# Tuning a minibinder against a glutaredoxin domain

The target is a glutaredoxin domain-containing protein. Its binding site combines one face of the C-terminal helix with neighbouring strand and loop residues.

Target sequence: MKVEIYGKENCPHCKNAVQLCEMRGLEYYYYDVSDQETGMELITELTNRIGTRPKSVPQIFIDNQHVGGYTQFHCALDAARNM

Starting minibinder, 94 residues: SSKSIAELLLEVKNALKENGIDPGKDHDKVVELLKKLIDKYDKRFGLLFFVIVLAKIKSKEDKKEFYEKVKKLFEEKGIDTSKLEKYYEILLNQ

Here is the predicted structure of the unmutated complex.
């Protein structure tokens, strides 16, 4: 299972998403869309992956499947835990 | 056996793609797929499937329609709907 988090600096939900990955022992990658050198490329990539311009961060993928933001990610992991 | 979240998410992804299902448009097809997956795996798989698909639905009206159909399916199968309602309320405004 691979988690990908598109996030930025000073983003509490982005931090919470990372913390949730660490608490659950999940392999994750963090892409900083506010980075001055790569941020525009990452936003373009993210836009292509979700089919629309992102309205917010974080935007989270599990095994290339777009889950949404932190709240959707938390709900998805909670639902899987109850299985 | 729900070995990992990744296996379950991959199953959802593959099932949607292989059946050509757009979750924002084909609610009846999505619910029929969910029924098959609950029968195949476990009633608890239904909550994960619901969360994943609901996140892909853009309009609140479509989210409500999908929720009502999934709730009816859970009731028919004797599955507790309290967590389904909880996730719906949390995710409706997302």
């Amino acid at each position: 299972m691979k988690v990908e988090i598109y996030g930025k600096e000073n983003c509490p939900h982005c931090k919470n998403a990372v913390q949730l990955c660490e608490m659950r022992g999940l392999e994750y990658y963090y892409y900083d869309v506010s980075d001055q050198e790569t941020g525009m490329e990452l936003i373009t990539e993210l836009t292509n992956r979700i089919g629309t311009r992102p309205k917010s961060v974080p935007q989270i993928f599990i095994d290339n499947q777009h889950v949404g933001g932190y709240t959707q990610f938390h709900c998805a992991l909670d639902a899987a835990r109850n299985m | 056996s729900s070995k990992s979240i990744a296996e379950l998410l991959l199953e959802v992804k593959n099932a949607l793609k292989e059946n050509g299902i757009d979750p924002g448009k084909d609610h009846d097809k999505v619910v029929e797929l969910l029924k098959k997956l609950i029968d195949k795996y476990d009633k608890r798989f239904g909550l994960l499937f619901f969360v994943i698909v609901l996140a892909k639905i853009k309009s609140k009206e479509d989210k409500k329609e999908f929720y009502e159909k999934v709730k009816k399916l859970f009731e028919e199968k004797g599955i507790d709907t309290s967590k389904l309602e909880k996730y719906y309320e949390i995710l409706l405004n997302q």

The target helix offers Thr71, Gln72 and Asp78 around a nonpolar patch that includes Cys75, Ala76, Ala79 and Ala80. Binder helices 3 and 5 cover this face, while helix 1 reaches target Ile62 and Gln65 on the strands.

All structures and outcomes here are computed, not measured: each effect reflects how a model rates a predicted interface. Every round alters the parent sequence, the best binder so far, and is compared with it.

## Along the target helix

Round 1 makes Leu91His, replacing a leucine that rests on target Thr71, Gln72 and Cys75. Predicted affinity is about the same, and the parent sequence stays. The histidine only grazes Thr71 and Gln72, but the binder also shifts, so rearranged contacts elsewhere may compensate.

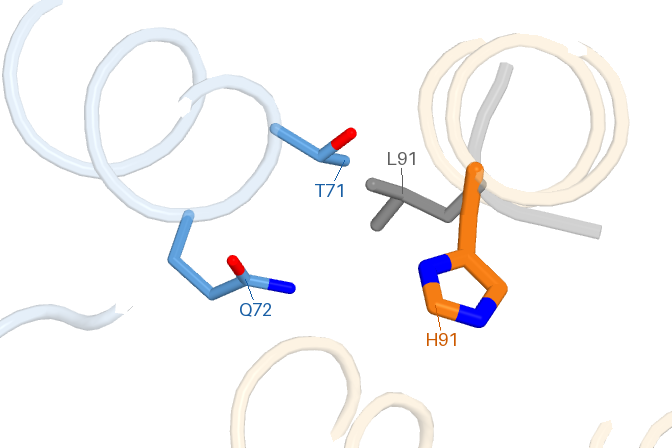
Leu91His beside target Thr71 and Gln72, with the old binder laid onto the new pose, the old side chain gray, the new one orange and target residues blue. Throughout, dashed lines are the polar contacts of just the one model drawn; the text counts only contacts that most of the models share.

In round 2, Lys83Leu changes a lysine that skims target Asp78 and Asn82. Predicted binding hardly moves, so lysine remains. The leucine settles against target Asn82 and binder Lys86 forms a salt bridge with target Asp78, with no evident net benefit.

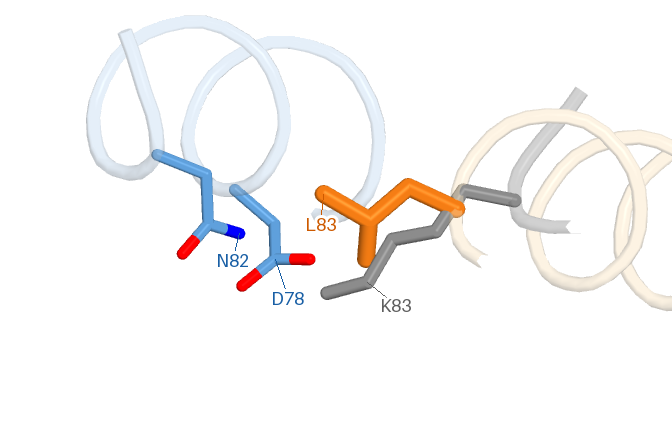
Lys83Leu near target Asp78 and Asn82.

Round 3 tries Val51Phe, where valine sits against target Cys75 and Ala76. The variant is expected to be a weaker binder and is dropped. The ring keeps only Cys75, while binder Leu9 loses target Ile62 and binder Ile90 loses target Cys75. Phenylalanine is probably too bulky for this close approach between helices.

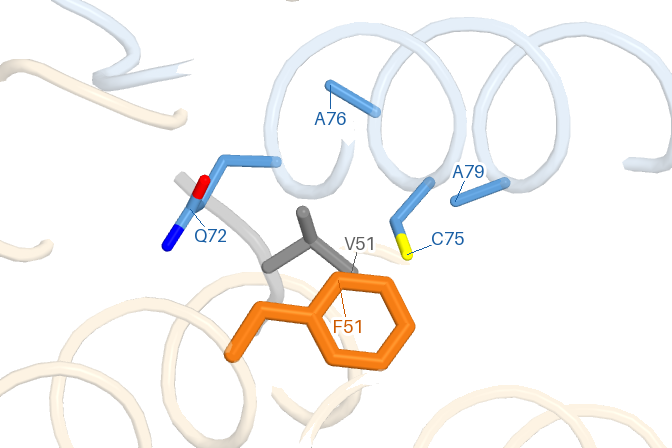
Val51Phe facing target Gln72, Cys75, Ala76 and Ala79.

Round 4 combines Lys56Tyr + Lys83His. Lys56 hydrogen-bonds to the backbone of target His66, and Lys83 brushes target Asp78 and Asn82. Predicted affinity is essentially unchanged, and neither substitution is kept. The tyrosine gives up the hydrogen bond while the histidine leans on target Asn82; these effects may cancel, or both may be minor.

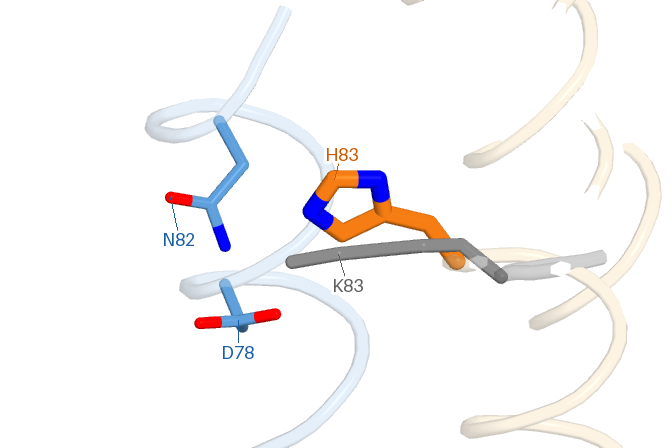
Lys83His near target Asp78 and Asn82.

## Where binder helices 1 and 3 meet the target

Round 5 introduces Ile5Trp at a position touching target Met1, Leu77 and Ala80. Predicted binding stays level, so isoleucine is retained. Tryptophan trades target Leu77 for Ile62 and Ala76, suggesting that this spot has room for a large nonpolar group without rewarding it.

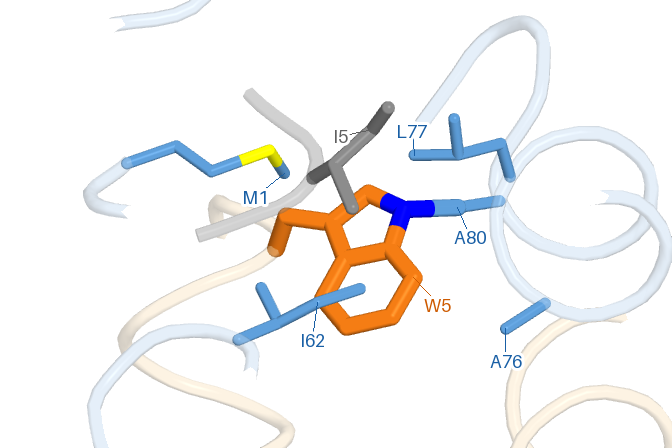
Ile5Trp among target Met1, Ile62, Ala76, Leu77 and Ala80.

In round 6, Ala55Gly removes a methyl group that lies against target Gln72. Predicted affinity is higher, and this becomes the parent sequence. Glycine scarcely meets Gln72, binder Arg44 loses a hydrogen bond to the backbone of target Met83, and binder Lys58 nears the like-charged target Lys55. These contacts do not explain the gain, though losing the methyl may ease a tight fit.

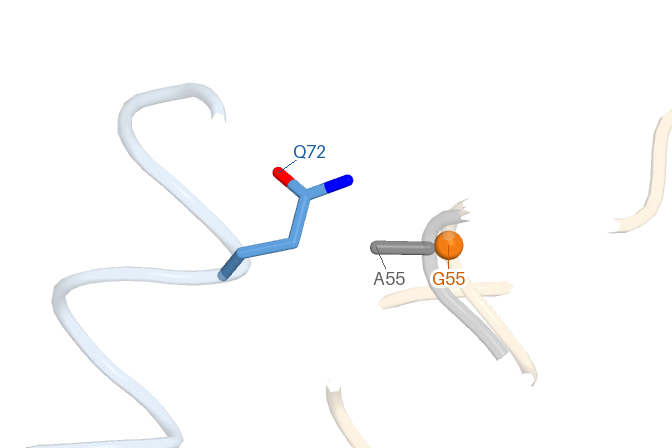
Ala55Gly beside target Gln72, with the old binder laid onto the new pose.

Round 7 tests Leu48Met, where leucine now covers target Ala76 and Ala79. Predicted binding is weaker, so leucine stays. Methionine reaches target Ala76 and Ala80 instead. A branched side chain may fit this shallow alanine surface better than a longer, more flexible one.

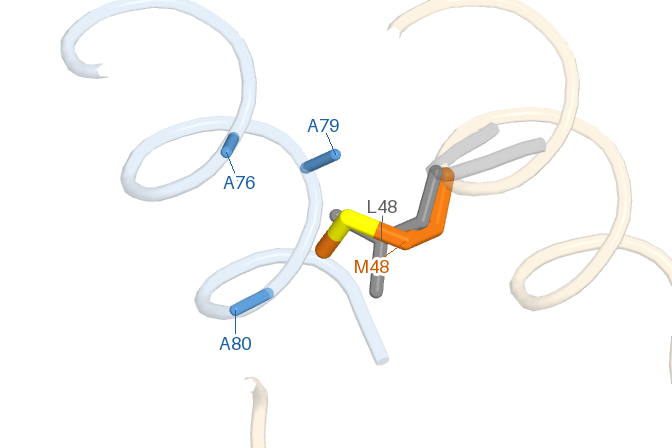
Leu48Met over target Ala76, Ala79 and Ala80.

Lys13Glu, in round 8, reverses the charge of a residue in glancing contact with target Gln65. Predicted affinity is similar, and the parent sequence stands. Glutamate's contact is just as faint, so charge here seems unimportant in this pose.

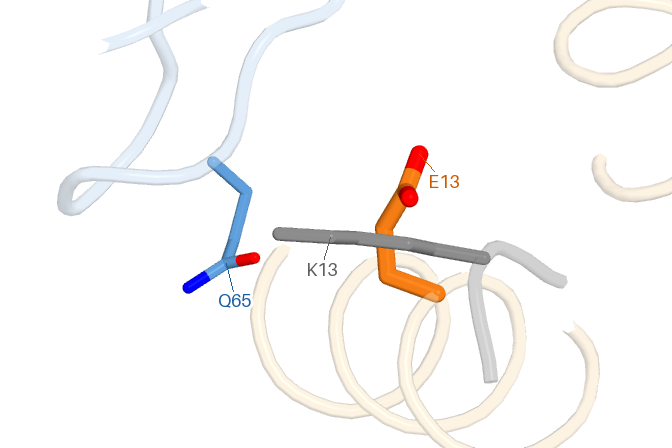
Lys13Glu near target Gln65.

Round 9 makes Lys43Arg, where lysine lies against target Met83. The variant is expected to bind about as well and is not adopted. Arginine keeps the charge but only skims target Asn82 and Met83, suggesting that this contact at the chain's end contributes little.

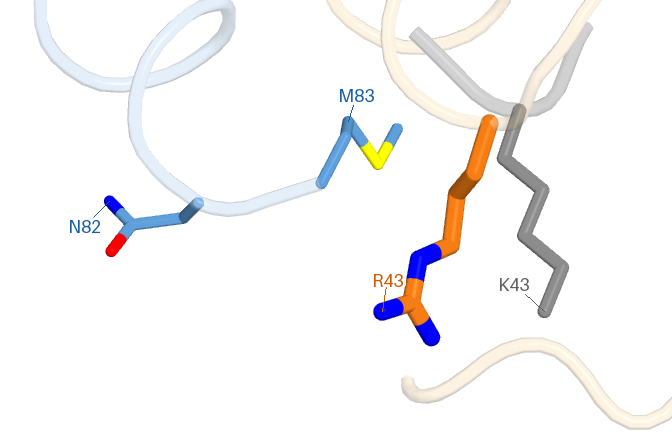
Lys43Arg beside target Asn82 and Met83.

Round 10 applies Val51Tyr to the valine resting on target Cys75. Predicted binding is far weaker, and valine is retained. The binder cannot be placed reliably, so no new contacts can be read. Together with the phenylalanine result, this suggests too little room for a ring, perhaps compounded by the cost of burying a hydroxyl.

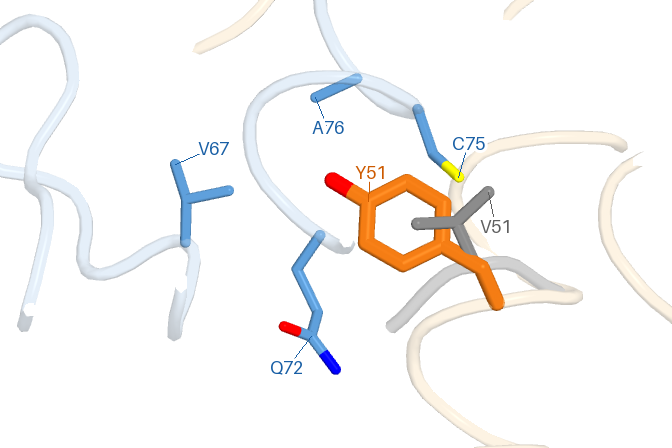
Val51Tyr with target Val67, Gln72, Cys75 and Ala76.

## Between the target's strands and helix

Round 11 pairs Leu9Ile + Ile90Val. Leu9 contacts target Ile62 and Gln65, while Ile90 contacts target Thr71 and Cys75. The variant is expected to be a stronger binder, and both substitutions carry forward. Ile9 keeps only Gln65 and Val90 only Thr71, but binder Ala6 gains target Gln65, and binder Arg44 hydrogen-bonds to the backbone of target Asn82. The reshaped side chains may let the binder seat better, though neither can be credited alone.

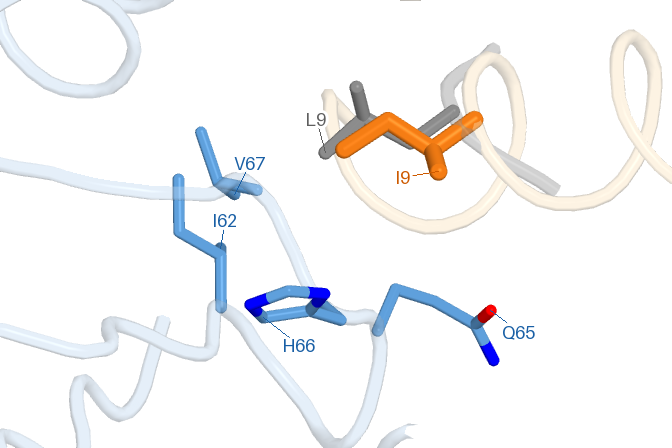
Leu9Ile beside target Ile62, Gln65, His66 and Val67.

In round 12, Leu47Ala + Gly55Leu alters residues that just reach target Ala79 and Gln72, respectively. Predicted affinity is lower, and the pair is discarded. Ala47 still grazes Ala79, Leu55 meets target Gly68, and binder Ala6 loses target Gln65. Crowding at position 55 would agree with round 6, but shortening Leu47 could also contribute.

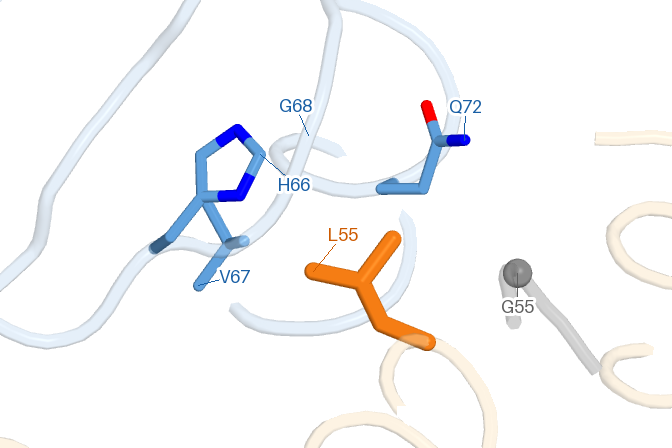
Gly55Leu near target His66, Val67, Gly68 and Gln72.

Round 13 brings Leu91Phe + Leu92Ile. Leu91 lies on target Thr71, Gln72 and Cys75, whereas Leu92 has no consistent target partner. Predicted binding is stronger, and both enter the parent sequence. Phe91 covers Thr71 and Gln72, and Ile92 remains unengaged. Binder Lys13 gains a hydrogen bond to the backbone of target His66, while binder Arg44 trades its bond to target Asn82 for packing against Ala80. The broad ring may suit the carbon portions of threonine and glutamine better than the more polar histidine does, although an indirect effect of Ile92 is possible.

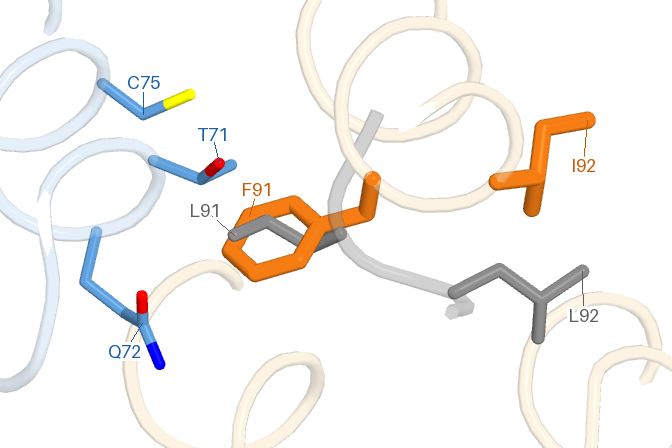
Leu91Phe + Leu92Ile with target Thr71, Gln72 and Cys75.

## Around the alanine patch and its flanks

Round 14 tests Ile5Val + Ala15Leu. Ile5 touches target Ala80, and Ala15 makes no lasting contact with the target. Predicted affinity is lower, so neither is kept. Val5 touches target Met1 and Ala80, Leu15 stays off the interface, and binder Arg44 and Leu48 lose target Ala80 and Ala79, respectively. Looser packing on the alanines may be responsible, and either substitution could cause it.

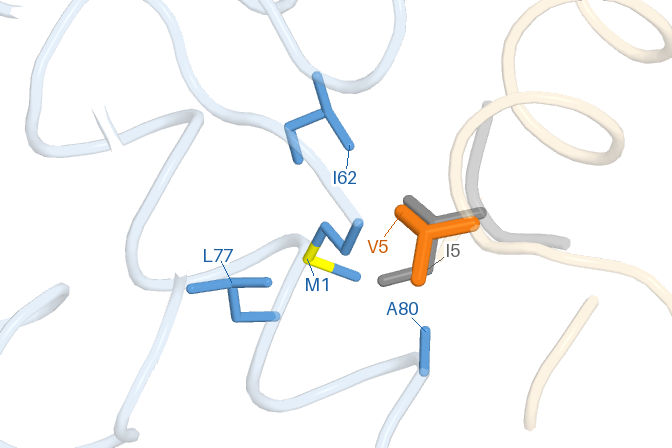
Ile5Val among target Met1, Ile62, Leu77 and Ala80.

Round 15 makes Lys13Val + Arg44Glu. Lys13 bonds to the backbone of target His66, and Arg44 lies along target Ala80 and Met83. This design is expected to be a weaker binder and is set aside. Val13 loses touch with the target, and Glu44 only brushes target Ala79, Asn82 and Met83. Valine's side chain cannot donate a hydrogen bond, and glutamate lacks arginine's reach and positive charge, so either could explain the decline.

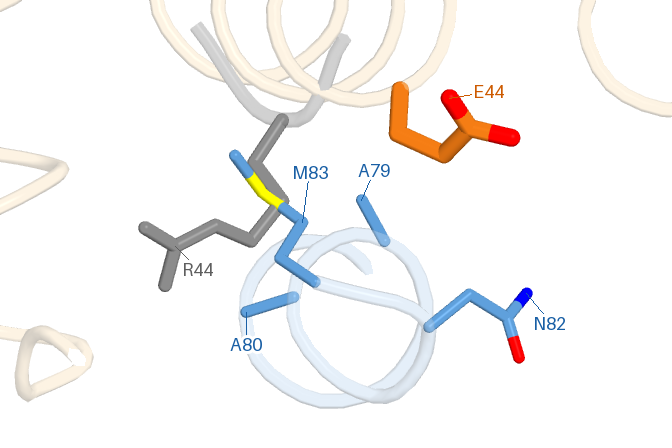
Arg44Glu near target Ala79, Ala80, Asn82 and Met83.

In round 16, Ala6Asn + Leu10Tyr changes two residues that both rest on target Gln65. Predicted binding is weaker, leaving the parent sequence in place. Both replacements keep Gln65, and Asn6 adds target Asp63, so the contacts offer no clear explanation. Partly burying new polar groups may carry a cost.

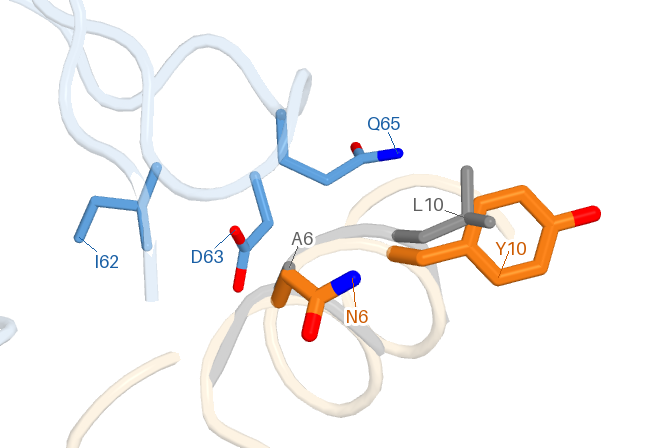
Ala6Asn + Leu10Tyr beside target Ile62, Asp63 and Gln65.

Round 17 tries Val90Ala, where valine now sits against target Cys75. Predicted affinity is higher, and the substitution is kept. Alanine only lightly meets target Thr71 and Cys75, with no new contact to account for the gain. As may also be true in round 11, less bulk here could let helix 5 settle more comfortably.

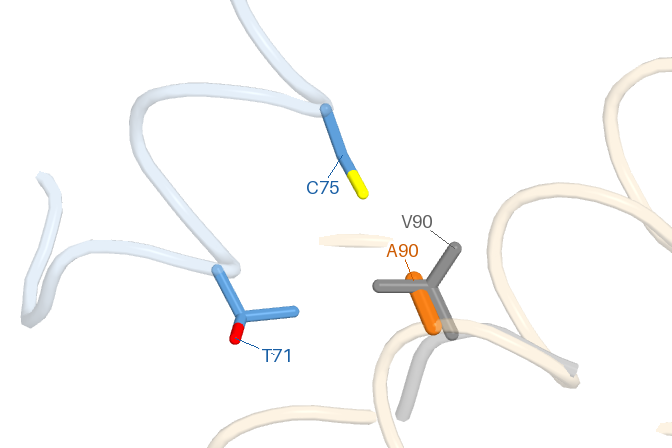
Val90Ala beside target Thr71 and Cys75.

## The interface as a whole

The best design comes from round 17 and carries Leu9Ile + Ala55Gly + Ile90Ala + Leu91Phe + Leu92Ile relative to the start. Its predicted affinity is far higher than the starting design's, and its interface is modelled with confidence.

Final sequence: SSKSIAELILEVKNALKENGIDPGKDHDKVVELLKKLIDKYDKRFGLLFFVIVLGKIKSKEDKKEFYEKVKKLFEEKGIDTSKLEKYYEAFINQ

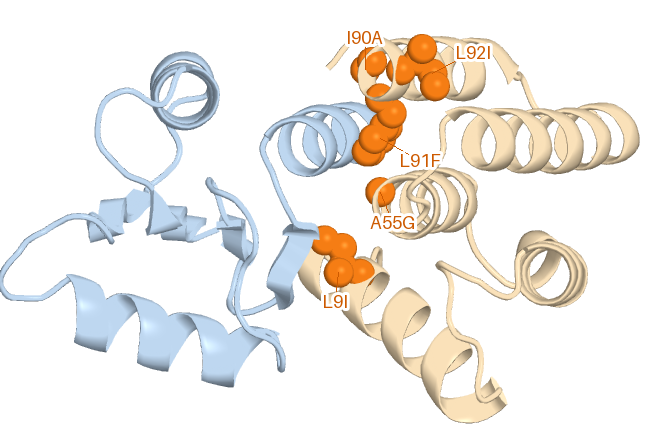
The final complex, with the target pale blue, the binder pale orange and side chains that differ from the start as orange spheres.

The predictions favor compact nonpolar side chains against the target helix: binder Val51 on target Cys75, Leu48 on target Ala76 and Ala79, and Ile5 beside target Leu77 and Ala80. They also favor very small residues at binder positions 55 and 90, the two gains isolated by single substitutions. Phe91 over target Thr71 and Gln72, and Ile9 on target Gln65, are supported only as members of pairs.

Polar contacts border this core. Binder Lys13 bonds to the backbone of target His66, and binder Tyr87, Lys83 and Lys86 engage target Asp78, although Lys83 appears replaceable in the starting design and the other two are untested.

The predictions argue against aromatic rings at binder position 51 above all, and against methionine at 48. Paired substitutions warn more tentatively against bulk at 55, shrinking Ile5, larger polar residues at 6 and 10, and replacing Lys13 and Arg44 together. On this surface, a close fit appears to matter more than added bulk.